Swaps in a nanobody against a bacterial fructose transporter subunit

The target is the PTS fructose transporter subunit IIA from Sutterella sp. AM11-39; the chain shown may be one domain of it. Proteins of this family relay phosphoryl groups during sugar uptake.

Target sequence: MVTTYLFIIAHAPLAGALKQCAEHVFSHDARIADRVEAFDIPADSDTDEWRARIYEKLPKAPDSCLVLTDIVGATPFNIAESMLHADNTAVLSGMNLPMVLTAIVHRDESLADVVRVVSEAGIASAAKPALRKD

The binder is a nanobody of 115 residues, numbered straight along the chain rather than by an antibody scheme.

Starting design: QVQLVESGGALVQPGGSLRLSCAASGFIFSIAAMRWYRQAPGKEREWVAGMILIFDFTSYEDSVKGRFTISRDDARNTVYLQMNSLKPEDTAVYYCNVLSRGNYWGQGTQVTVSS

The predicted pose of the binder on its target:
């Protein structure tokens, strides 16, 4: 069975925190998180060292990888973007917890479907205004 | 103990409608991820629709978008799949699935779309 791994690459400590939140939401089922890797990038990081470490962990074909990252143009994003050199790999920025949860739920679907559904979840969740009753 | 019970499968004519139910127990419903899959004879099981209940997010496989709607009834711990404009290609056993403290499956309900 082909699966889509989830790599979270973000400013420390955001990646680990998001992974822990997802494990909490899914009742700490280790099998839910077993294809999720969190990479917390420190402020003064050696970008080339991090690229090499994370690239080595990417799944081999036929499995796929979705990389979620935080801010376009920052060091974690630049590291995440370099993962696009690998086959069957995609990157989405501006991540939130709904995107992480959605990636886990849909990990056994095609990379194209995972990317589409995860992107939809992130946009929908951010765009739902809270109504203030005055 | 997690239990999922599908119901509502039937024989229906092309263009018809059908509503499937998945009654759930043994887990916290409001934080679950619940999904519908289907398996036609001789084919691999395929994802049809999903709902991530904690943030009320629904998603659909492309071939059913606009025809199928997933919904929830929290008072009855039940998710539904409303299937409209049914086609012979929708003929399959439909399975309810939950991702909560594990990955659990129901026994399935048969949907047959035939003249």
């Amino acid at each position: 069975m082909v699966t889509t791994y989830l790599f979270i690459i973000a400013h420390a400590p955001l990646a680990g925190a998001l992974k822990q939140c997802a494990e909490h939401v899914f009742s700490h089922d280790a099998r839910i998180a077993d294809r999720v890797e969190a990479f917390d990038i420190p402020a003064d990081s050696d970008t080339d060292e991090w690229r090499a470490r994370i690239y080595e962990k990417l799944p081999k074909a036929p499995d796929s990888c979705l990389v979620l990252t935080d801010i376009v143009g920052a060091t974690p994003f630049n590291i995440a973007e370099s993962m696009l050199h690998a086959d069957n790999t995609a990157v989405l920025s501006g991540m939130n917890l709904p995107m992480v949860l959605t990636a886990i739920v849909h990990r056994d679907e095609s990379l194209a479907d995972v990317v589409r559904v995860v992107s939809e979840a992130g946009i929908a969740s951010a765009a739902k205004p809270a109504l203030r009753k005055d | 103990q997690v239990q999922l019970v599908e119901s509502g499968g039937a024989l229906v004519q092309p263009g018809g409608s059908l509503r499937l139910s998945c009654a759930a127990s043994g887990f916290i419903f409001s934080i679950a991820a619940m999904r519908w899959y289907r398996q036609a004879p001789g084919k691999e099981r395929e994802w049809v629709a999903g709902m991530i209940l904690i943030f009320d997010f629904t998603s659909y496989e492309d071939s059913v978008k606009g025809r199928f709607t997933i919904s929830r009834d929290d008072a009855r711990n039940t998710v539904y799949l409303q299937m409209n404009s049914l086609k012979p290609e929708d003929t399959a056993v439909y399975y309810c699935n939950v991702l909560s403290r594990g990955n659990y499956w129901g026994q399935g309900t048969q949907v047959t779309v035939s003249s």

The site combines helices and loops. Its helices offer greasy or small residues (V25, P98, L101, I104, V105, V117, A121, A124) beside T102, H106 and the charged D113, R116 and E120. Its loops add F26, H28, D29, I32, R107 and E109. In the starting design, CDR2 does much of the work: I52 sits against T102 and V105, I54 against V25, F55 against P98 and L101, and F57 against V117, E120 and A121. In the framework, D62 forms a salt bridge with target R116, and K65 forms one with target E120.

Both the complexes and the verdicts on binding come from computer models, not from experiments. Whether any of these designs really binds is unknown. Each design below starts from the working design, meaning the best one so far.

1. F55 lies in CDR2. What happens if it becomes the smaller, non-aromatic isoleucine, F55I? Predicted affinity is much lower, so the working design keeps F55. Phenylalanine rests against target P98 and L101. The model cannot place the variant reliably, so no new contacts can be read. Lost aromatic surface may contribute, but that is only an inference.

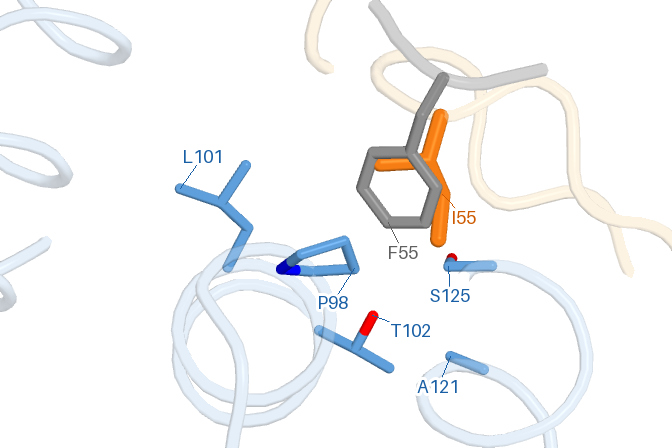
Close-up of F55I near target residues P98, L101 and T102, with the old side chain gray, the new one orange and the target blue. These views use one predicted model apiece and draw its polar contacts as dashes; the text follows the consensus of the predictions, so the two can differ.

2. R35 lies in CDR1. Does a greasy side chain serve there, as in R35L? This swap is predicted to be helpful, and L35 is carried forward. The arginine side chain hydrogen-bonds to the backbone of target V105; leucine gives up that bond and lies against V105 instead. Nearby, L99 also gains contact with target F26. A likely reason is that an uncharged, greasy side chain suits valine better than a charged one.

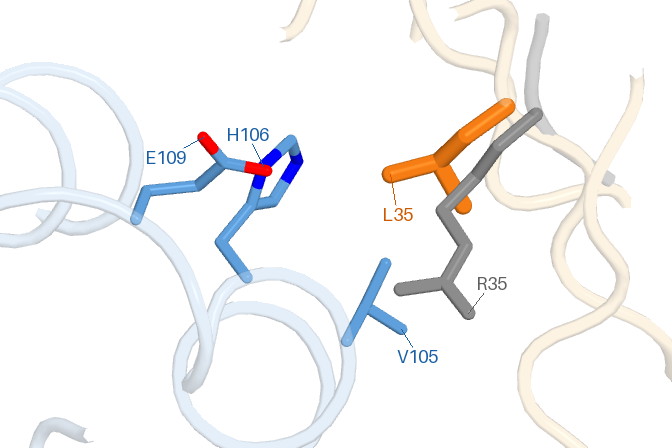
Close-up of R35L with target residues V105, H106 and E109.

3. Can F57, in CDR2, give way to a short acidic residue, F57D? The predicted effect is strongly negative, and F57 stays. The phenylalanine covers target V117, E120 and A121, whereas the aspartate variant has no dependable modeled placement. Plausibly, a negative charge is a poor match for a patch that is partly greasy and already holds the acidic E120.

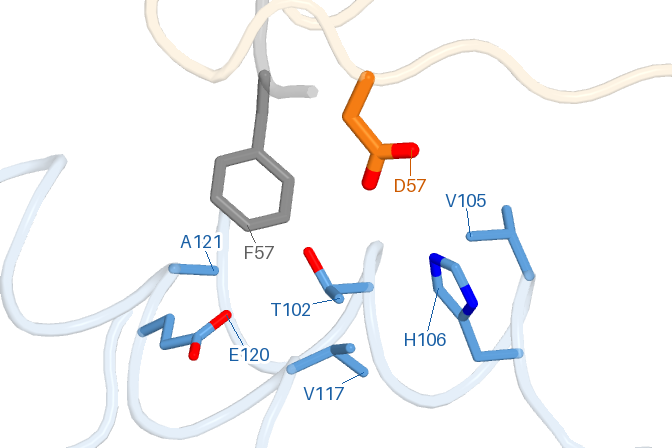
Close-up of F57D with target residues V117, E120 and A121.

4. Now three swaps arrive together: F55I in CDR2, with L99F+S100G in CDR3. How does the set fare? It is predicted to bind better, and all three swaps are carried forward. I55 keeps P98 but loses L101. F99 holds F26, I104 and V105 as leucine did, and adds I32. S100 only brushes F26, D29 and I32, and G100 makes no steady contact. Elsewhere, D56 gains a salt bridge with target K128, and S59 a hydrogen bond to target H106. The larger aromatic at 99 may help, but the trial cannot separate the three. Nor does it show that I55 is good in itself: alone, in the starting design, it is predicted to be very harmful.

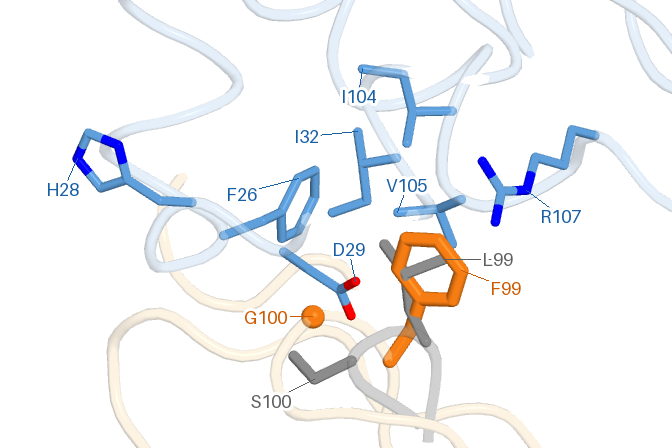
Close-up of L99F+S100G with target residues F26, I32, I104 and V105.

5. What do I31K in CDR1, L53I in CDR2 and R101Y in CDR3 do as a set? Together they are computed to be favorable, and the working design takes on all three. The clearest change is at 101, where arginine has no steady contact and tyrosine lies against target H28. Residue 31 makes only slight contact either way, first with V25 and then with F26, and residue 53 has no steady contact before or after. The S59 hydrogen bond to H106 disappears. Pairing an aromatic ring with histidine is a reasonable explanation, though the swaps are not tested apart.

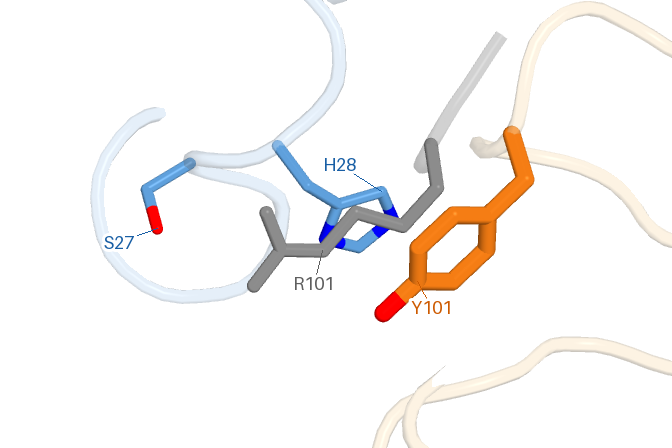
Close-up of R101Y with target residues S27 and H28.

6. Suppose CDR1 and CDR2 both change, through K31W+I52F+F57R. Is the result better? It is predicted to bind far worse, so none of the three is kept. In the working design, K31 only grazes F26, I52 sits against T102 and V105, and F57 covers E120, A121 and A124. The variant's placement is too uncertain to show what replaces these contacts. Putting a charged arginine where an aromatic ring meets two alanines may be costly, but the blame cannot be divided.

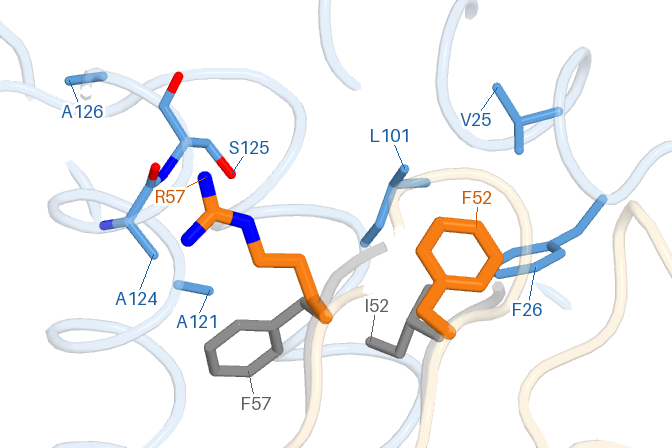
Close-up of I52F+F57R, laid onto the earlier design's pose, with target residues F26, L101, A121 and A124.

7. Can F99, in CDR3, be replaced by the compact proline, F99P? Predicted affinity falls sharply, and F99 remains. Phenylalanine reaches F26, I32, I104, V105 and R107; proline keeps only a light touch on V105. D62 also loses its packing against target R116. With only one swap made, the loss belongs to position 99, probably because proline is too small to fill the phenylalanine's place.

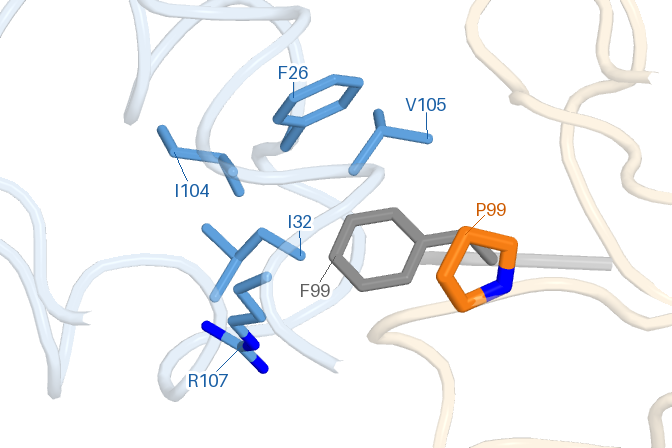
Close-up of F99P with target residues F26, I32, I104, V105 and R107.

8. What if two CDR2 residues become leucine and one CDR3 residue loses its side chain, I52L+F57L+Y101G? The combination is computed to be strongly unfavorable, and the working design is unchanged. L52 keeps V105 but trades T102 for L101. L57 keeps A121 and loses E120 and A124. G101 loses H28 altogether, and D62 now sits near target E120, a like charge. Less aromatic surface at 57 and 101 is a plausible shared cause.

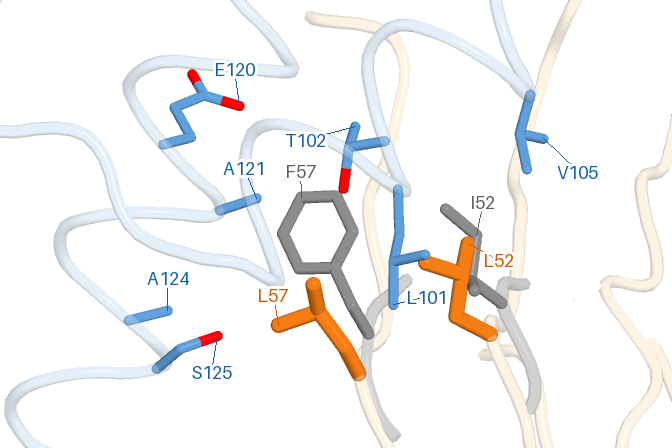
Close-up of I52L+F57L with target residues L101, T102, V105 and A121.

9. How does CDR3 respond to three neighboring swaps, F99I+G100D+Y101L? The set is predicted to be harmful, so all three are dropped. I99 holds only V105 of the five residues that F99 reaches. D100 brushes F26 and target D29, L101 gives up H28 for a faint touch on D29, and D62 no longer packs against R116. Replacing two aromatics with smaller side chains probably costs contact, though D100 may share the blame.

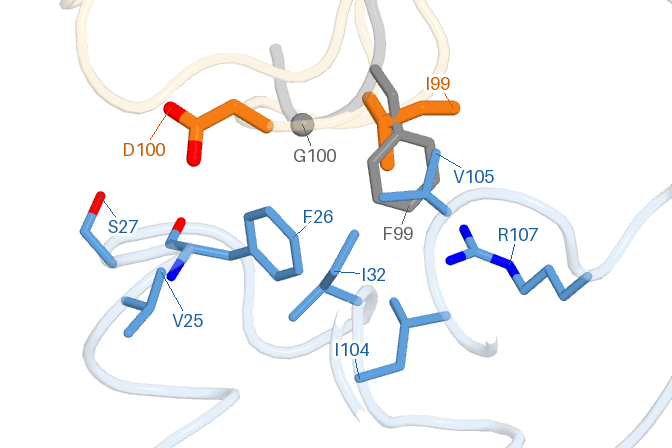
Close-up of F99I+G100D with target residues F26, I32, I104 and V105.

10. G100 has almost no contact of its own in CDR3. Is it free to become threonine, G100T? Apparently not: this design is predicted to bind worse, and G100 stays. T100 merely grazes F26, where glycine grazes H28 and D29. The larger changes are next door and beyond, as Y101 loses H28 and D62 loses its packing on R116. Perhaps the added bulk disturbs the loop.

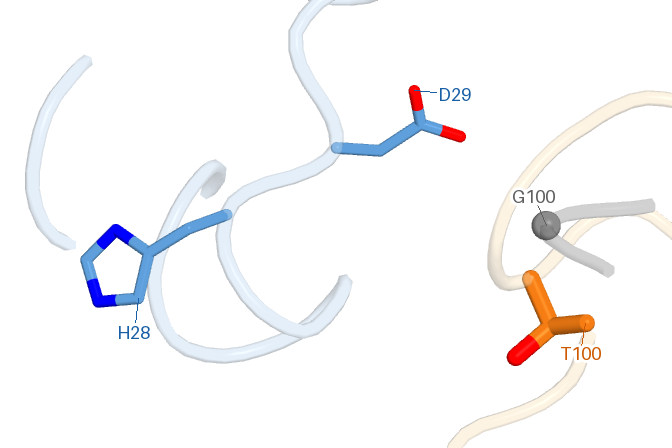
Close-up of G100T with target residues H28 and D29.

11. What comes of trimming three side chains at once, F57V+S59A in CDR2 and Y101G in CDR3? Predicted affinity is lower, and the trio is set aside. V57 keeps only A121, while A59 still lies against V117 as serine does. G101 loses H28. I55 gains L101, but Y37 loses its hydrogen bond to target E109, and D62 comes near target D113, a like charge. Lost aromatic surface at 57 and 101 again fits, without proving which swap matters.

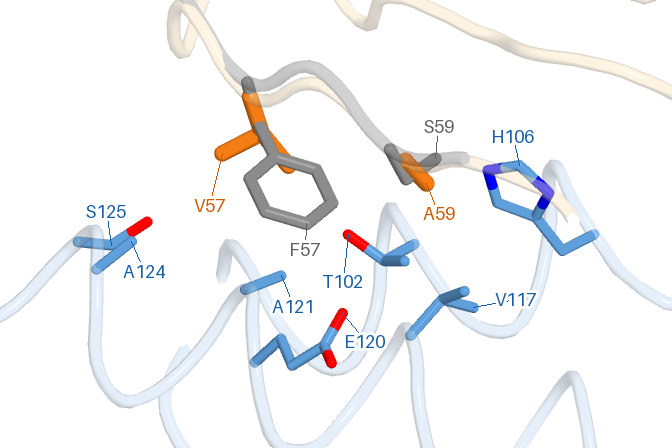
Close-up of F57V+S59A with target residues V117, E120, A121 and A124.

12. Could polar groups serve better, with S59Q in CDR2 and F99D+Y101L in CDR3? The predicted effect is strongly negative, and the working design stands. There are new polar contacts: the Q59 side chain hydrogen-bonds to the backbone of V117, and D99 hydrogen-bonds to H28. Yet the whole binder shifts on the target. I52 moves from T102 and V105 to L101, W47 loses E109, and L101 of the binder only skims D29 and R31. Likely, a small acidic residue cannot replace an aromatic one among the greasy residues around 99.

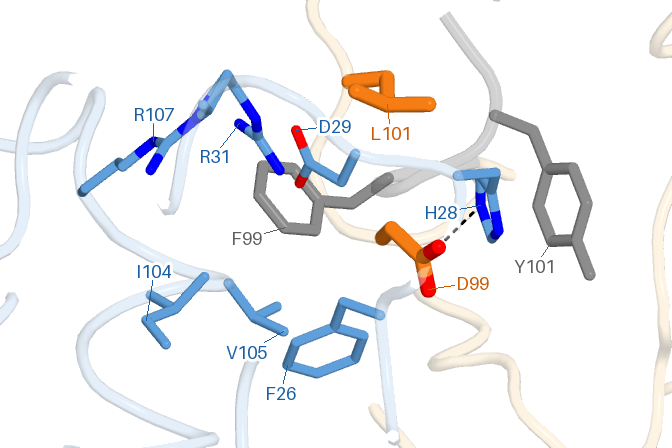
Close-up of F99D+Y101L with target residues F26, H28, I104 and V105.

13. Does CDR3 tolerate F99I+G100S+Y101R? It is predicted to bind worse, so the swaps are not adopted. I99 retains F26, I32 and V105 but loses I104 and R107. S100 makes only passing contact with F26, D29 and I32. R101 leaves H28 for S27, and D62 again loses its packing on R116. The smaller side chain at 99 may explain part of this.

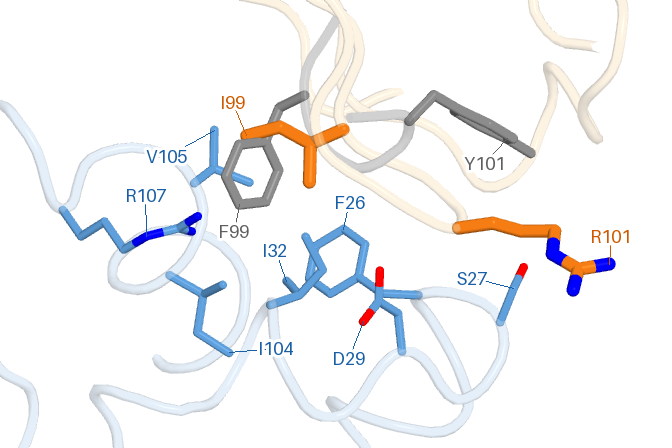
Close-up of F99I+Y101R with target residues F26, S27, I32 and V105.

14. What do the gentler changes I52V+I54K in CDR2 and Y101F in CDR3 bring? Together they are predicted to be very harmful, and none is kept. V52 holds V105 but loses T102. K54 still lies against V25, and F101 still lies against H28. F57 gains T102, F99 gains D29 and R31, and Y37 loses its hydrogen bond to E109. A charged lysine beside valine may be unfavorable, but these contacts do not account for so large a drop.

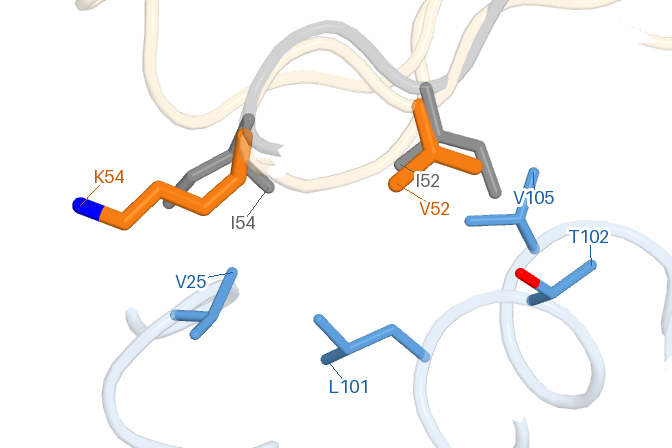
Close-up of I52V+I54K with target residues V25, T102 and V105.

15. And F57L in CDR2 with G100S+Y101G in CDR3? This set is computed to be unfavorable, and the working design carries on unchanged. L57 only skims P98, T102, A121 and S125. S100 and G101 likewise make just faint contacts, and H28 is lost. I52 gains F26 and L101, but W47 loses E109, I54 loses V25 and S59 loses V117. Leucine's smaller, non-aromatic side chain may anchor CDR2 less well.

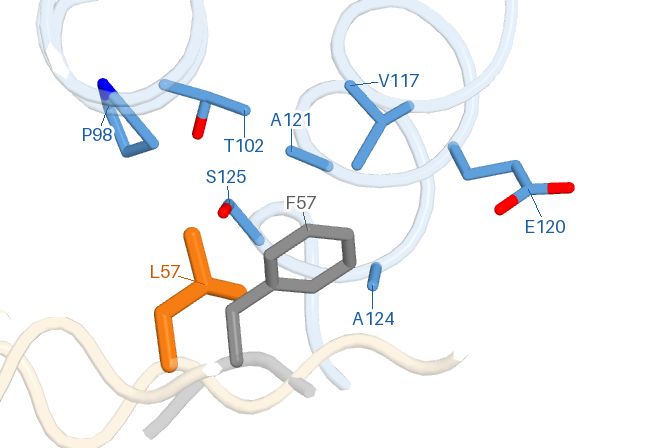
Close-up of F57L with target residues V117, E120, A121 and A124.

16. What if arginine returns to CDR1 while CDR3 changes too, L35R+F99L+G100S? Predicted affinity drops a great deal, so all three are rejected. R35 regains its side-chain hydrogen bond to the V105 backbone and still lies against V105. L99 keeps I32 and V105 but loses F26, I104 and R107. S100 now rests on F26, and D62 loses its packing on R116. The smaller residue at 99 is one probable cause, though not an isolated one.

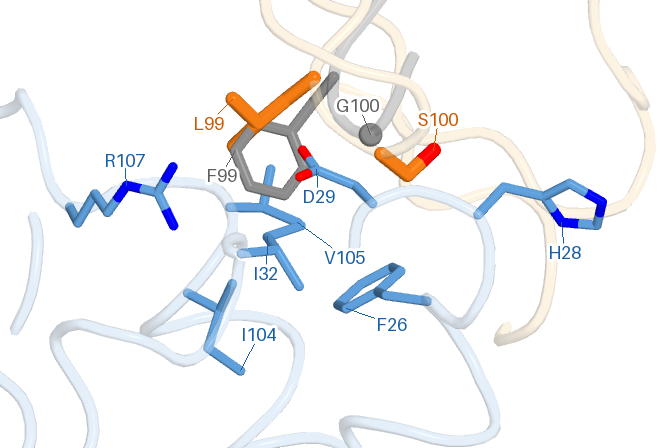
Close-up of F99L+G100S with target residues F26, I32, I104 and V105.

17. Can an aromatic in CDR1 make up for two lost elsewhere, as in K31F+F57L+F99L? The design is predicted to bind much worse, and the working design keeps K31, F57 and F99. F31 makes only slight contact with V25, F26 and H28. L57 is left with A121, and L99 with V105. I52 trades T102 for L101, I54 loses V25, and D62 sits near E120. Most likely, the light contact at 31 cannot repay the surface lost at 57 and 99.

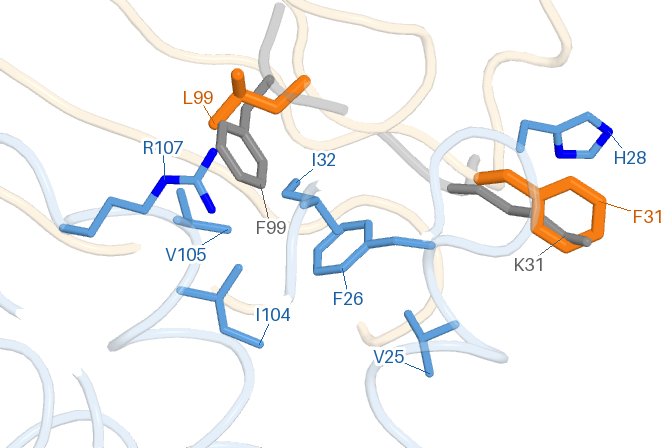
Close-up of K31F+F99L with target residues F26, H28, I32 and V105.

The best design overall is therefore the one reached in the fifth trial. It carries I31K, R35L, L53I, F55I, L99F, S100G and R101Y, and is predicted to bind far better than the start.

Final design: QVQLVESGGALVQPGGSLRLSCAASGFIFSKAAMLWYRQAPGKEREWVAGMIIIIDFTSYEDSVKGRFTISRDDARNTVYLQMNSLKPEDTAVYYCNVFGYGNYWGQGTQVTVSS

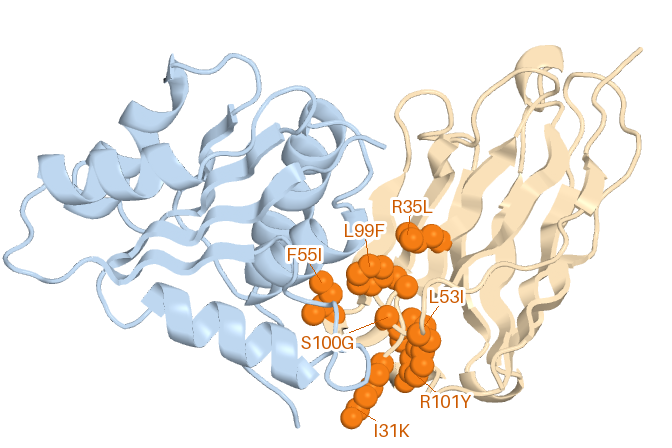
The whole final complex, with the target pale blue, the binder pale orange and the side chains that differ from the start shown as orange spheres.

What does this target want from a binder? The predictions favor a large aromatic at 99, set among F26, I32, I104, V105 and R107. Proline fails there on its own, and isoleucine, leucine and aspartate fail in combinations. They also favor phenylalanine at 57, against E120, A121 and A124: aspartate alone is very harmful, and every set with leucine, valine or arginine there does worse.

At 35, leucine against V105 is favored over arginine. At 100, glycine looks best: threonine alone is harmful, and sets with serine or aspartate also lose. Tyrosine at 101, facing H28, appears useful, but it is never tested alone. Isoleucine at 52 and 54 remains the safer choice on similarly mixed evidence. Position 55 is unsettled, since isoleucine fails alone yet belongs to the best design, and the value of K31 and I53 is unproven.

Around this core, W47 meets H106, E109 and V117, while D62 and K65 pair with R116 and E120. None of these three is ever swapped, so keeping them is prudent rather than proven. Above all, the predictions advise against shrinking or charging positions 57 and 99, and against adding a side chain at 100.